The surface to be covered on this target, an archaeal KaiC-like domain-containing protein, mixes two kinds of chemistry. Its helices expose leucine, methionine, isoleucine and phenylalanine side chains, with glutamates, lysines and arginines close around them. A binder has to bury the greasy parts while getting along with neighbors of both charges.

The target sequence is: MANVLIDGLKERISNSITANQSIGILLPGSNYSEFVEAMFERIHDKPEEAWVYVTISKPYDTLVKQYGLLSELRNIRFIDCISRAAGITKTDPNVTFVESPTMLEKLGLEIMNIFKKVDEKTEKYLIIDSLTNLIIYNDPEIVTEFFYHIINRARAREIHTISLAIEDEGLESYLNRLIYLNDKILKVRDSFI

The starting design, a 63-residue minibinder, is: ERFFFDFDSEEDREEFLDYFRDSFKEYQNFPKDNPDDRPFLRFLLRLIESRFRRFFGLFLLHA

Modelled complex:
Amino acid sequence: MANVLIDGLKERISNSITANQSIGILLPGSNYSEFVEAMFERIHDKPEEAWVYVTISKPYDTLVKQYGLLSELRNIRFIDCISRAAGITKTDPNVTFVESPTMLEKLGLEIMNIFKKVDEKTEKYLIIDSLTNLIIYNDPEIVTEFFYHIINRARAREIHTISLAIEDEGLESYLNRLIYLNDKILKVRDSFI
Amino acid sequence: ERFFFDFDSEEDREEFLDYFRDSFKEYQNFPKDNPDDRPFLRFLLRLIESRFRRFFGLFLLHA
Repeated sequence: MANVLIDGLKERISNSITANQSIGILLPGSNYSEFVEAMFERIHDKPEEAWVYVTISKPYDTLVKQYGLLSELRNIRFIDCISRAAGITKTDPNVTFVESPTMLEKLGLEIMNIFKKVDEKTEKYLIIDSLTNLIIYNDPEIVTEFFYHIINRARAREIHTISLAIEDEGLESYLNRLIYLNDKILKVRDSFI
Repeated sequence: ERFFFDFDSEEDREEFLDYFRDSFKEYQNFPKDNPDDRPFLRFLLRLIESRFRRFFGLFLLHA
């Protein structure tokens, strides 16, 4: 039954991501693990695509331990915005570390620098995990301006963006403003049926 | 606060300056030949400058 739910999420992800499209994912915290697993399975299915995964929610090491499939992926690079701030000094050639989730200027530059190295014909995808975490560490007005710029630069370079908004009772108004900057919004529910 | 440096600590002040230098160096090295990037680059520079001014403000309060 868990595999059936993951297959359903993967199919919706595949149907929702198209060229030159930004997607906001409104995601209950209880569905986070299932959604992220489905994302990694989708990435695995399309090895010709290039993916950049920005993690602010969890250290890269935590993602690797939770999702065994990550060790098999060859078409994804990570930008880890939380490990160094948490005192984790481990390195990985597949990971760019940003020293703090408050350093949006470095995050923005690293996103663009990674994609600059990707072949022009390759389909390019950016995941931001998550907008909720960005608002926790930064002024919401700054995050809104940052996210607006990221979407616009990604669209200009034909980079698909997928942005997670993990539901949070105290941040709902800010999350709604951010997620409506996307071209499409996908709302994930506990039942997903 | 949760990710703020302790500016009473010389070690934390030096670490902050290292992060600032790294960010500014990366900004300087980013290509500036595409004029469509200007609003984005101007925004990033504002963030870099804001971080630096915050550091100097806190440093002056402790000096």

All structures and binding outcomes here come from computational prediction, not from measurement. Each variant carries one substitution in the binder and is compared with the reference, meaning the best design so far.

## Aspartate 37 to glutamine

What happens with D37Q, in the binder's third helix? Predicted binding is far weaker. In the reference, D37 forms salt bridges with the target's R153 and R157, whereas the variant has no reliable docked position. Glutamine can hydrogen bond, but it is longer and uncharged, so the likely cost is the loss of a well-placed negative charge beside these arginines. D37 stays.

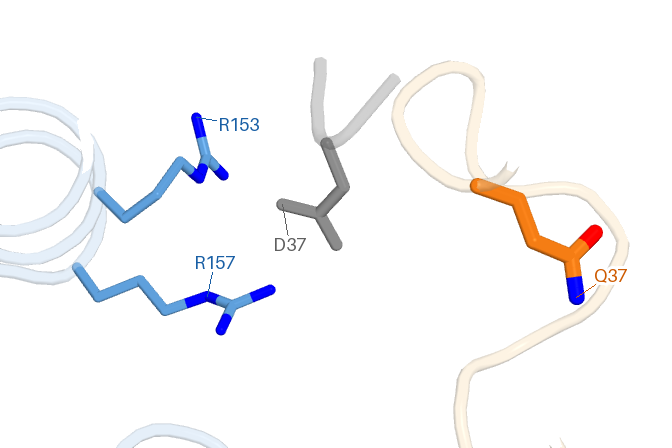
D37Q laid onto the reference pose, with the old side chain in gray, the new one in orange and target residues R153 and R157 in blue. Throughout, dashed lines are the polar contacts of just the one model drawn; the text goes by what most predictions agree on, which may be fewer bonds.

## Arginine 46 to lysine

Can lysine stand in for arginine through R46K? The variant comes out far behind in the prediction. R46, also in the third helix, makes a salt bridge with the target's E145, and with lysine the model cannot place the binder with confidence. Since the charge is unchanged, arginine's longer reach and broad, hydrogen-bonding guanidinium group probably matter. The reference keeps R46.

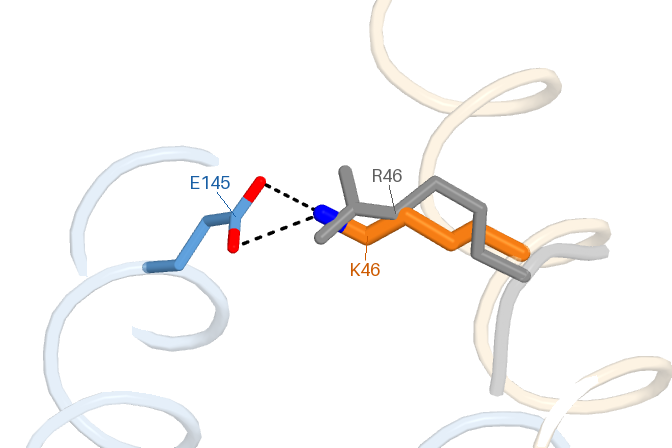
R46K with the target's E145.

## Proline 39 to asparagine

How does P39N fare? Predicted binding is essentially unchanged. Proline and asparagine alike only graze the target's H149 from the third helix.

Elsewhere, the binder's Y19, D36 and F40 pick up packing against the target's K106, A156 and F146, respectively. Meanwhile, D36 loses a backbone hydrogen bond with target R153, and binder L47 leaves target I142. These shifts seem to balance out, and P39N is not carried forward.

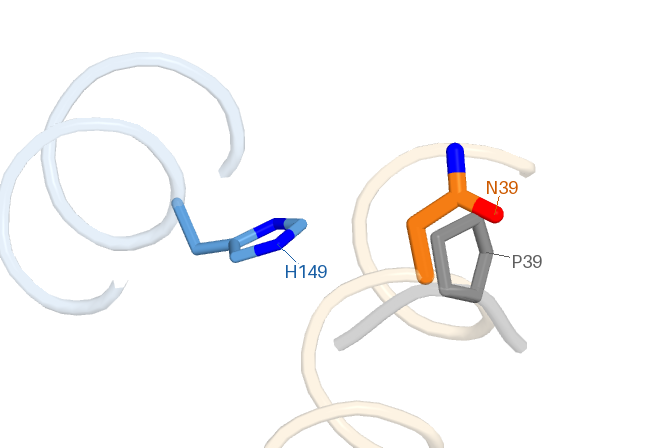
P39N with the target's H149.

## Phenylalanine 43 to asparagine

What does F43N do to the third helix's hold on the target? It is predicted to impair binding severely. The original ring lies against the target's E145, F146 and H149, and no dependable complex emerges without it. Asparagine is small and polar, so it presumably cannot replace that broad nonpolar surface. F43 is retained.

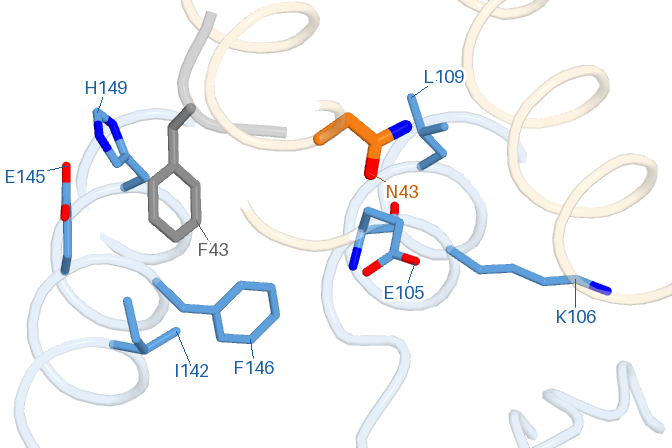
F43N overlaid on the reference pose, with target residues including E145, F146 and H149.

## Phenylalanine 30 to tryptophan

Does the larger ring of F30W make a difference? This variant is expected to be a much weaker binder. F30 sits in the loop between the binder's second and third helices and rests on the target's L109, M112 and N113. With tryptophan, the binder's placement becomes uncertain. The new side chain is still aromatic, which suggests that its bulk or shape is a poor fit. F30 remains.

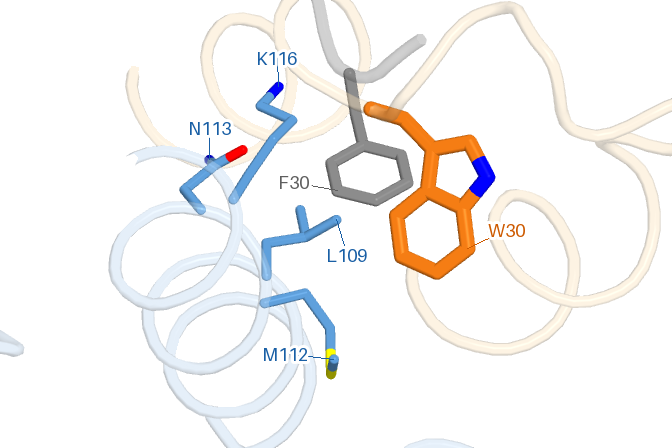
F30W superimposed on the reference pose, beside target residues L109, M112, N113 and K116.

## Aspartate 36 to glutamine

Is D36Q any different from the same swap next door? It also underperforms in silico, though less severely. D36 has a backbone-mediated hydrogen bond with the target's R153, and the variant gives no trustworthy binding mode.

That bond alone is a poor explanation, since P39N lost it without penalty. Aspartate often stabilizes the start of a helix, and its charge may suit the nearby target arginines, so either role could be involved. D36 is kept.

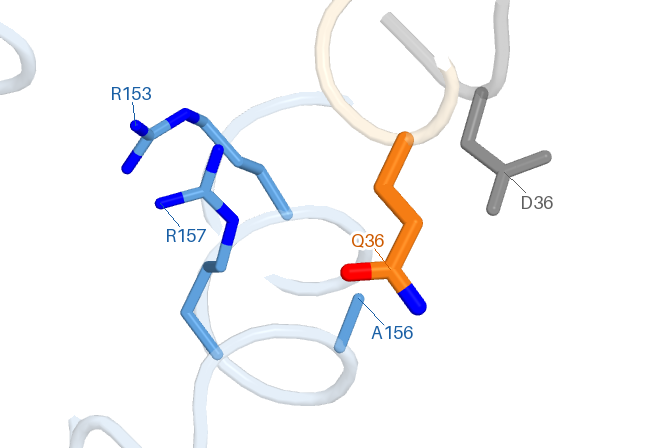
D36Q with target residues R153, A156 and R157.

## Asparagine 34 to tyrosine

How does the binder's loop respond to N34Y? The variant falls far behind in the prediction. N34 only brushes the target's R157, yet with tyrosine no convincing complex forms. So light a contact does not explain the result. The ring may crowd the interface, or the loop may rely on asparagine's ability to adopt unusual backbone angles. N34 stays in place.

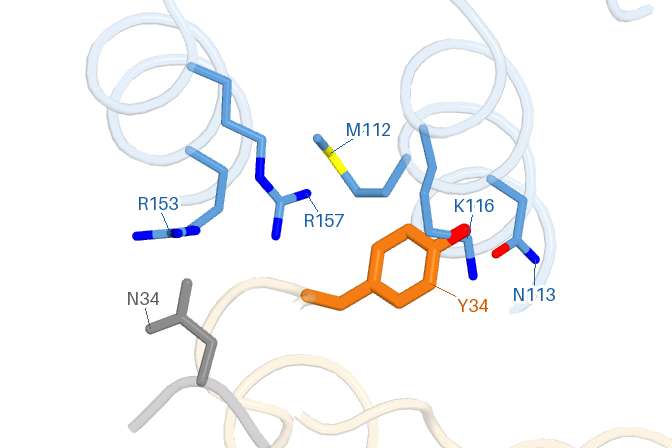
N34Y laid onto the reference pose, with target residues including K116, R153 and R157.

## Phenylalanine 3 to tyrosine

What comes of adding a hydroxyl in the first helix with F3Y? The variant comes out ahead in the prediction. Surprisingly, F3 nestles against the target's I82, A85, P101 and Y137, while Y3 makes no consistent contact with the target.

Other parts of the binder adjust. E26 gains a salt bridge with target K106, and D36 and D37 now touch target A156 and M112, respectively. The binder's F30 leaves target L109, its L47 leaves I142, and its D36 loses the backbone hydrogen bond with R153. The benefit may be indirect, but these contacts do not establish a cause. F3Y becomes the reference.

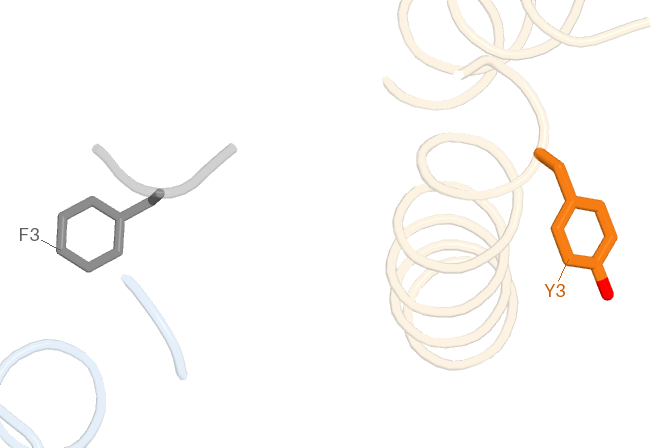
F3Y with the old binder laid onto the new pose, and no target residue close enough to draw.

## Phenylalanine 40 to proline

What is the effect of F40P in the third helix? Predicted binding is drastically weaker. In the reference, F40 fits among the target's G108, M112, F146, H149, I150 and R153, while the proline variant has no well-defined position on the target. Proline removes the ring and can also disturb a helix, and this variant cannot separate the two effects. F40 is kept.

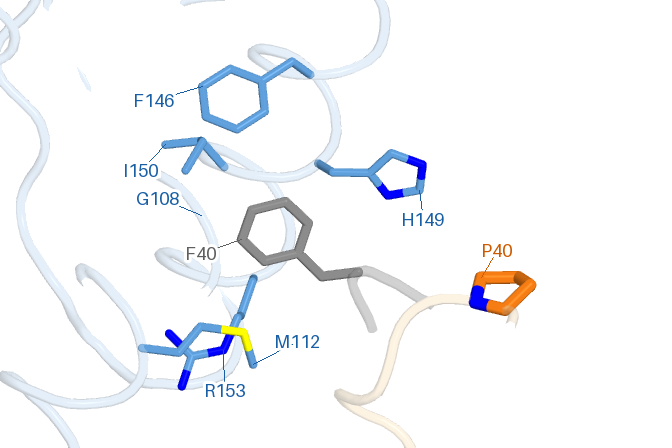
F40P overlaid on the reference pose, among target residues G108, M112, F146, H149, I150 and R153.

## Tyrosine 3 to leucine

How does an aliphatic side chain compare at position 3, in Y3L? It is expected to be a weaker binder. Neither tyrosine nor leucine holds a lasting contact with the target. The binder's F30 regains target L109, but its D36, F40 and L41 lose their packing against target A156, F146 and M112, respectively.

Tyrosine ranks above both phenylalanine and leucine here, perhaps through an effect on the binder's own fold, though direct contacts cannot account for it. Y3 is carried on.

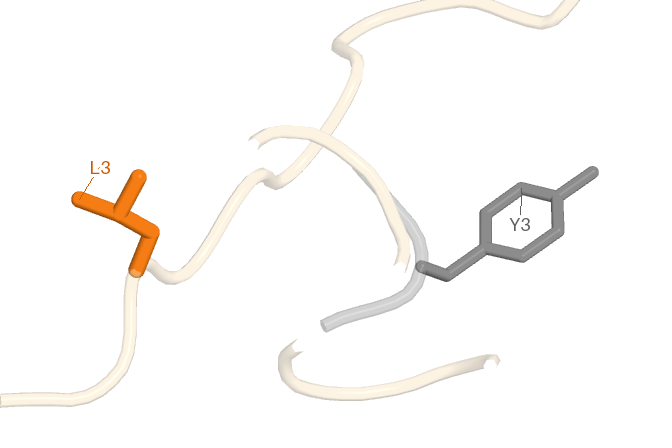
Y3L with the old binder superimposed on the new pose, where no target residue is near enough to show.

## Glutamate 26 to glutamine

What does neutralizing a charge in the second helix with E26Q do? It is predicted to improve binding. E26 forms a salt bridge with the target's K106 and a hydrogen bond with N113, but it also sits near the like-charged E110.

Q26 gives up both bonds, keeps the packing against target L109 and hydrogen bonds to E110. Its amide can donate a hydrogen bond where a charged carboxylate cannot. Turning repulsion into attraction apparently outweighs the lost interactions, and E26Q joins F3Y in the reference.

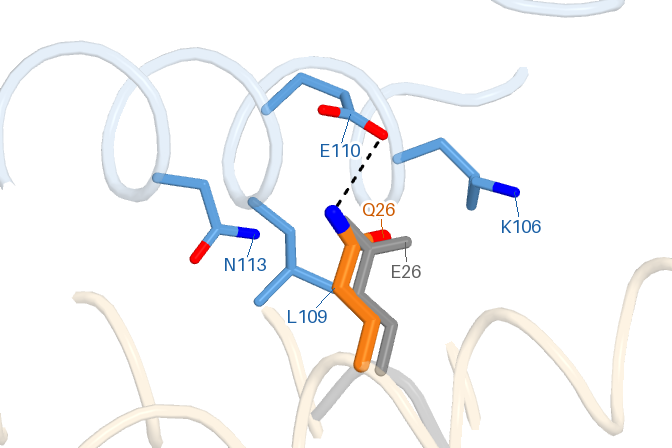
E26Q with target residues K106, L109, E110 and N113.

## Phenylalanine 40 to leucine

Can leucine take over at position 40 through F40L? The variant underperforms in silico. L40 still meets the target's M112, H149, I150 and R153, but lacks the ring's contacts with G108 and F146. The binder's L44 now touches F146, seemingly without making up the difference. Leucine is hydrophobic and comfortable in a helix, so incomplete filling of the pocket is the likely problem. F40 stays.

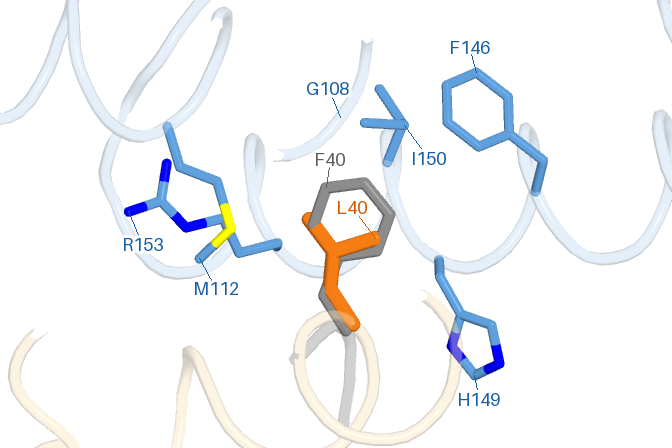
F40L among target residues G108, M112, F146, H149, I150 and R153.

## Phenylalanine 40 to glutamine

What about a polar side chain in the same place, with F40Q? Predicted binding is much weaker. Where phenylalanine fills the pocket around the target's M112, F146 and I150, glutamine leaves the model unsure how the binder docks. Glutamine suits helices, so together with the proline and leucine variants, this points to a need for a large nonpolar side chain. The reference is unchanged.

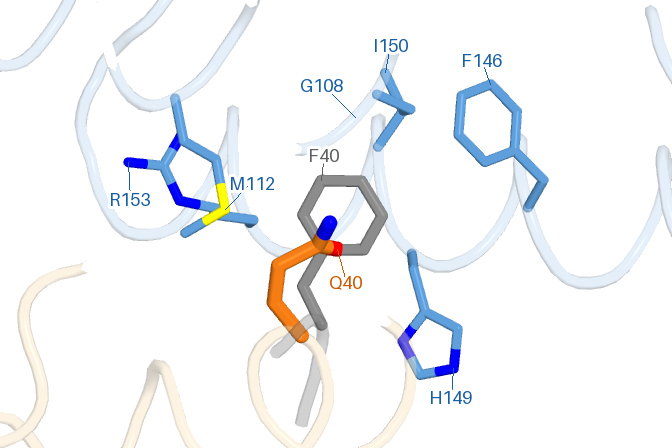
F40Q laid onto the reference pose, with target residues including M112, F146 and I150.

## Arginine 51 to isoleucine

How does R51I, further along the third helix, turn out? It comes out far behind in the prediction. R51 hydrogen bonds to the backbone of the target's T102, lies against M103 and E105, and forms a salt bridge with E105. The isoleucine variant yields no reliable complex. A short, branched hydrocarbon offers neither charge nor hydrogen bonds and has less reach, which probably explains the loss. R51 is retained.

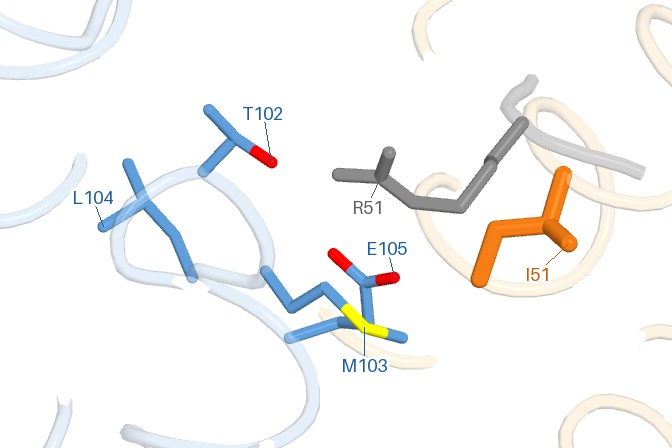
R51I superimposed on the reference pose, beside target residues T102, M103, L104 and E105.

## Serine 23 to isoleucine

What changes with S23I in the second helix? The variant outperforms the reference in silico. Serine only skims the target's K106 and L109, whereas isoleucine packs against both and against E105. Lysine and glutamate have hydrocarbon stems beneath their charged tips, so the larger side chain plausibly fills a gap lined by those stems and the leucine. S23I is carried forward.

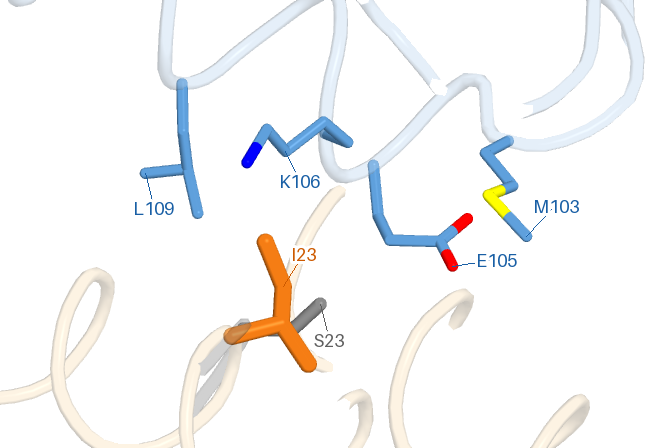
S23I with target residues M103, E105, K106 and L109.

## What this target wants from a binder

The best design combines F3Y, S23I and E26Q. It is predicted to bind far more strongly than the starting design, and its interface is modelled with confidence.

Its sequence is: ERYFFDFDSEEDREEFLDYFRDIFKQYQNFPKDNPDDRPFLRFLLRLIESRFRRFFGLFLLHA

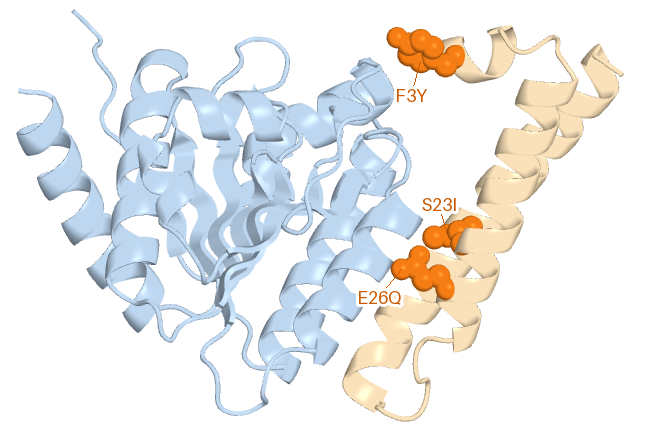
The final complex, with the target in pale blue, the binder in pale orange and the side chains that differ from the start as orange spheres.

The predictions favor a nonpolar center built on the binder's third helix. Phenylalanine at 40 fills the pocket between the target's G108, M112, F146 and I150, and phenylalanine at 43 covers E145, F146 and H149. The binder's L41, L44, L47 and I48 extend this face, although none was varied. From the second helix and loop, isoleucine at 23 packs on target L109 and phenylalanine at 30 on target M112.

Around that center, they favor closely matched polar groups: aspartate at 37 for the target's R153 and R157, arginine at 46 for E145, arginine at 51 for E105 and the T102 backbone, and neutral glutamine at 26 for E110. Tyrosine at 3, asparagine at 34 and aspartate at 36 are also preferred, for less certain reasons, while position 39 accepts proline or asparagine.

The predictions argue against smaller or polar replacements for the central phenylalanines, bulkier side chains at loop positions 30 and 34, and a negative charge beside the target's E110. Salt bridges at 37, 46 and 51 are best left intact, and at 46 even lysine is a poor substitute in the model.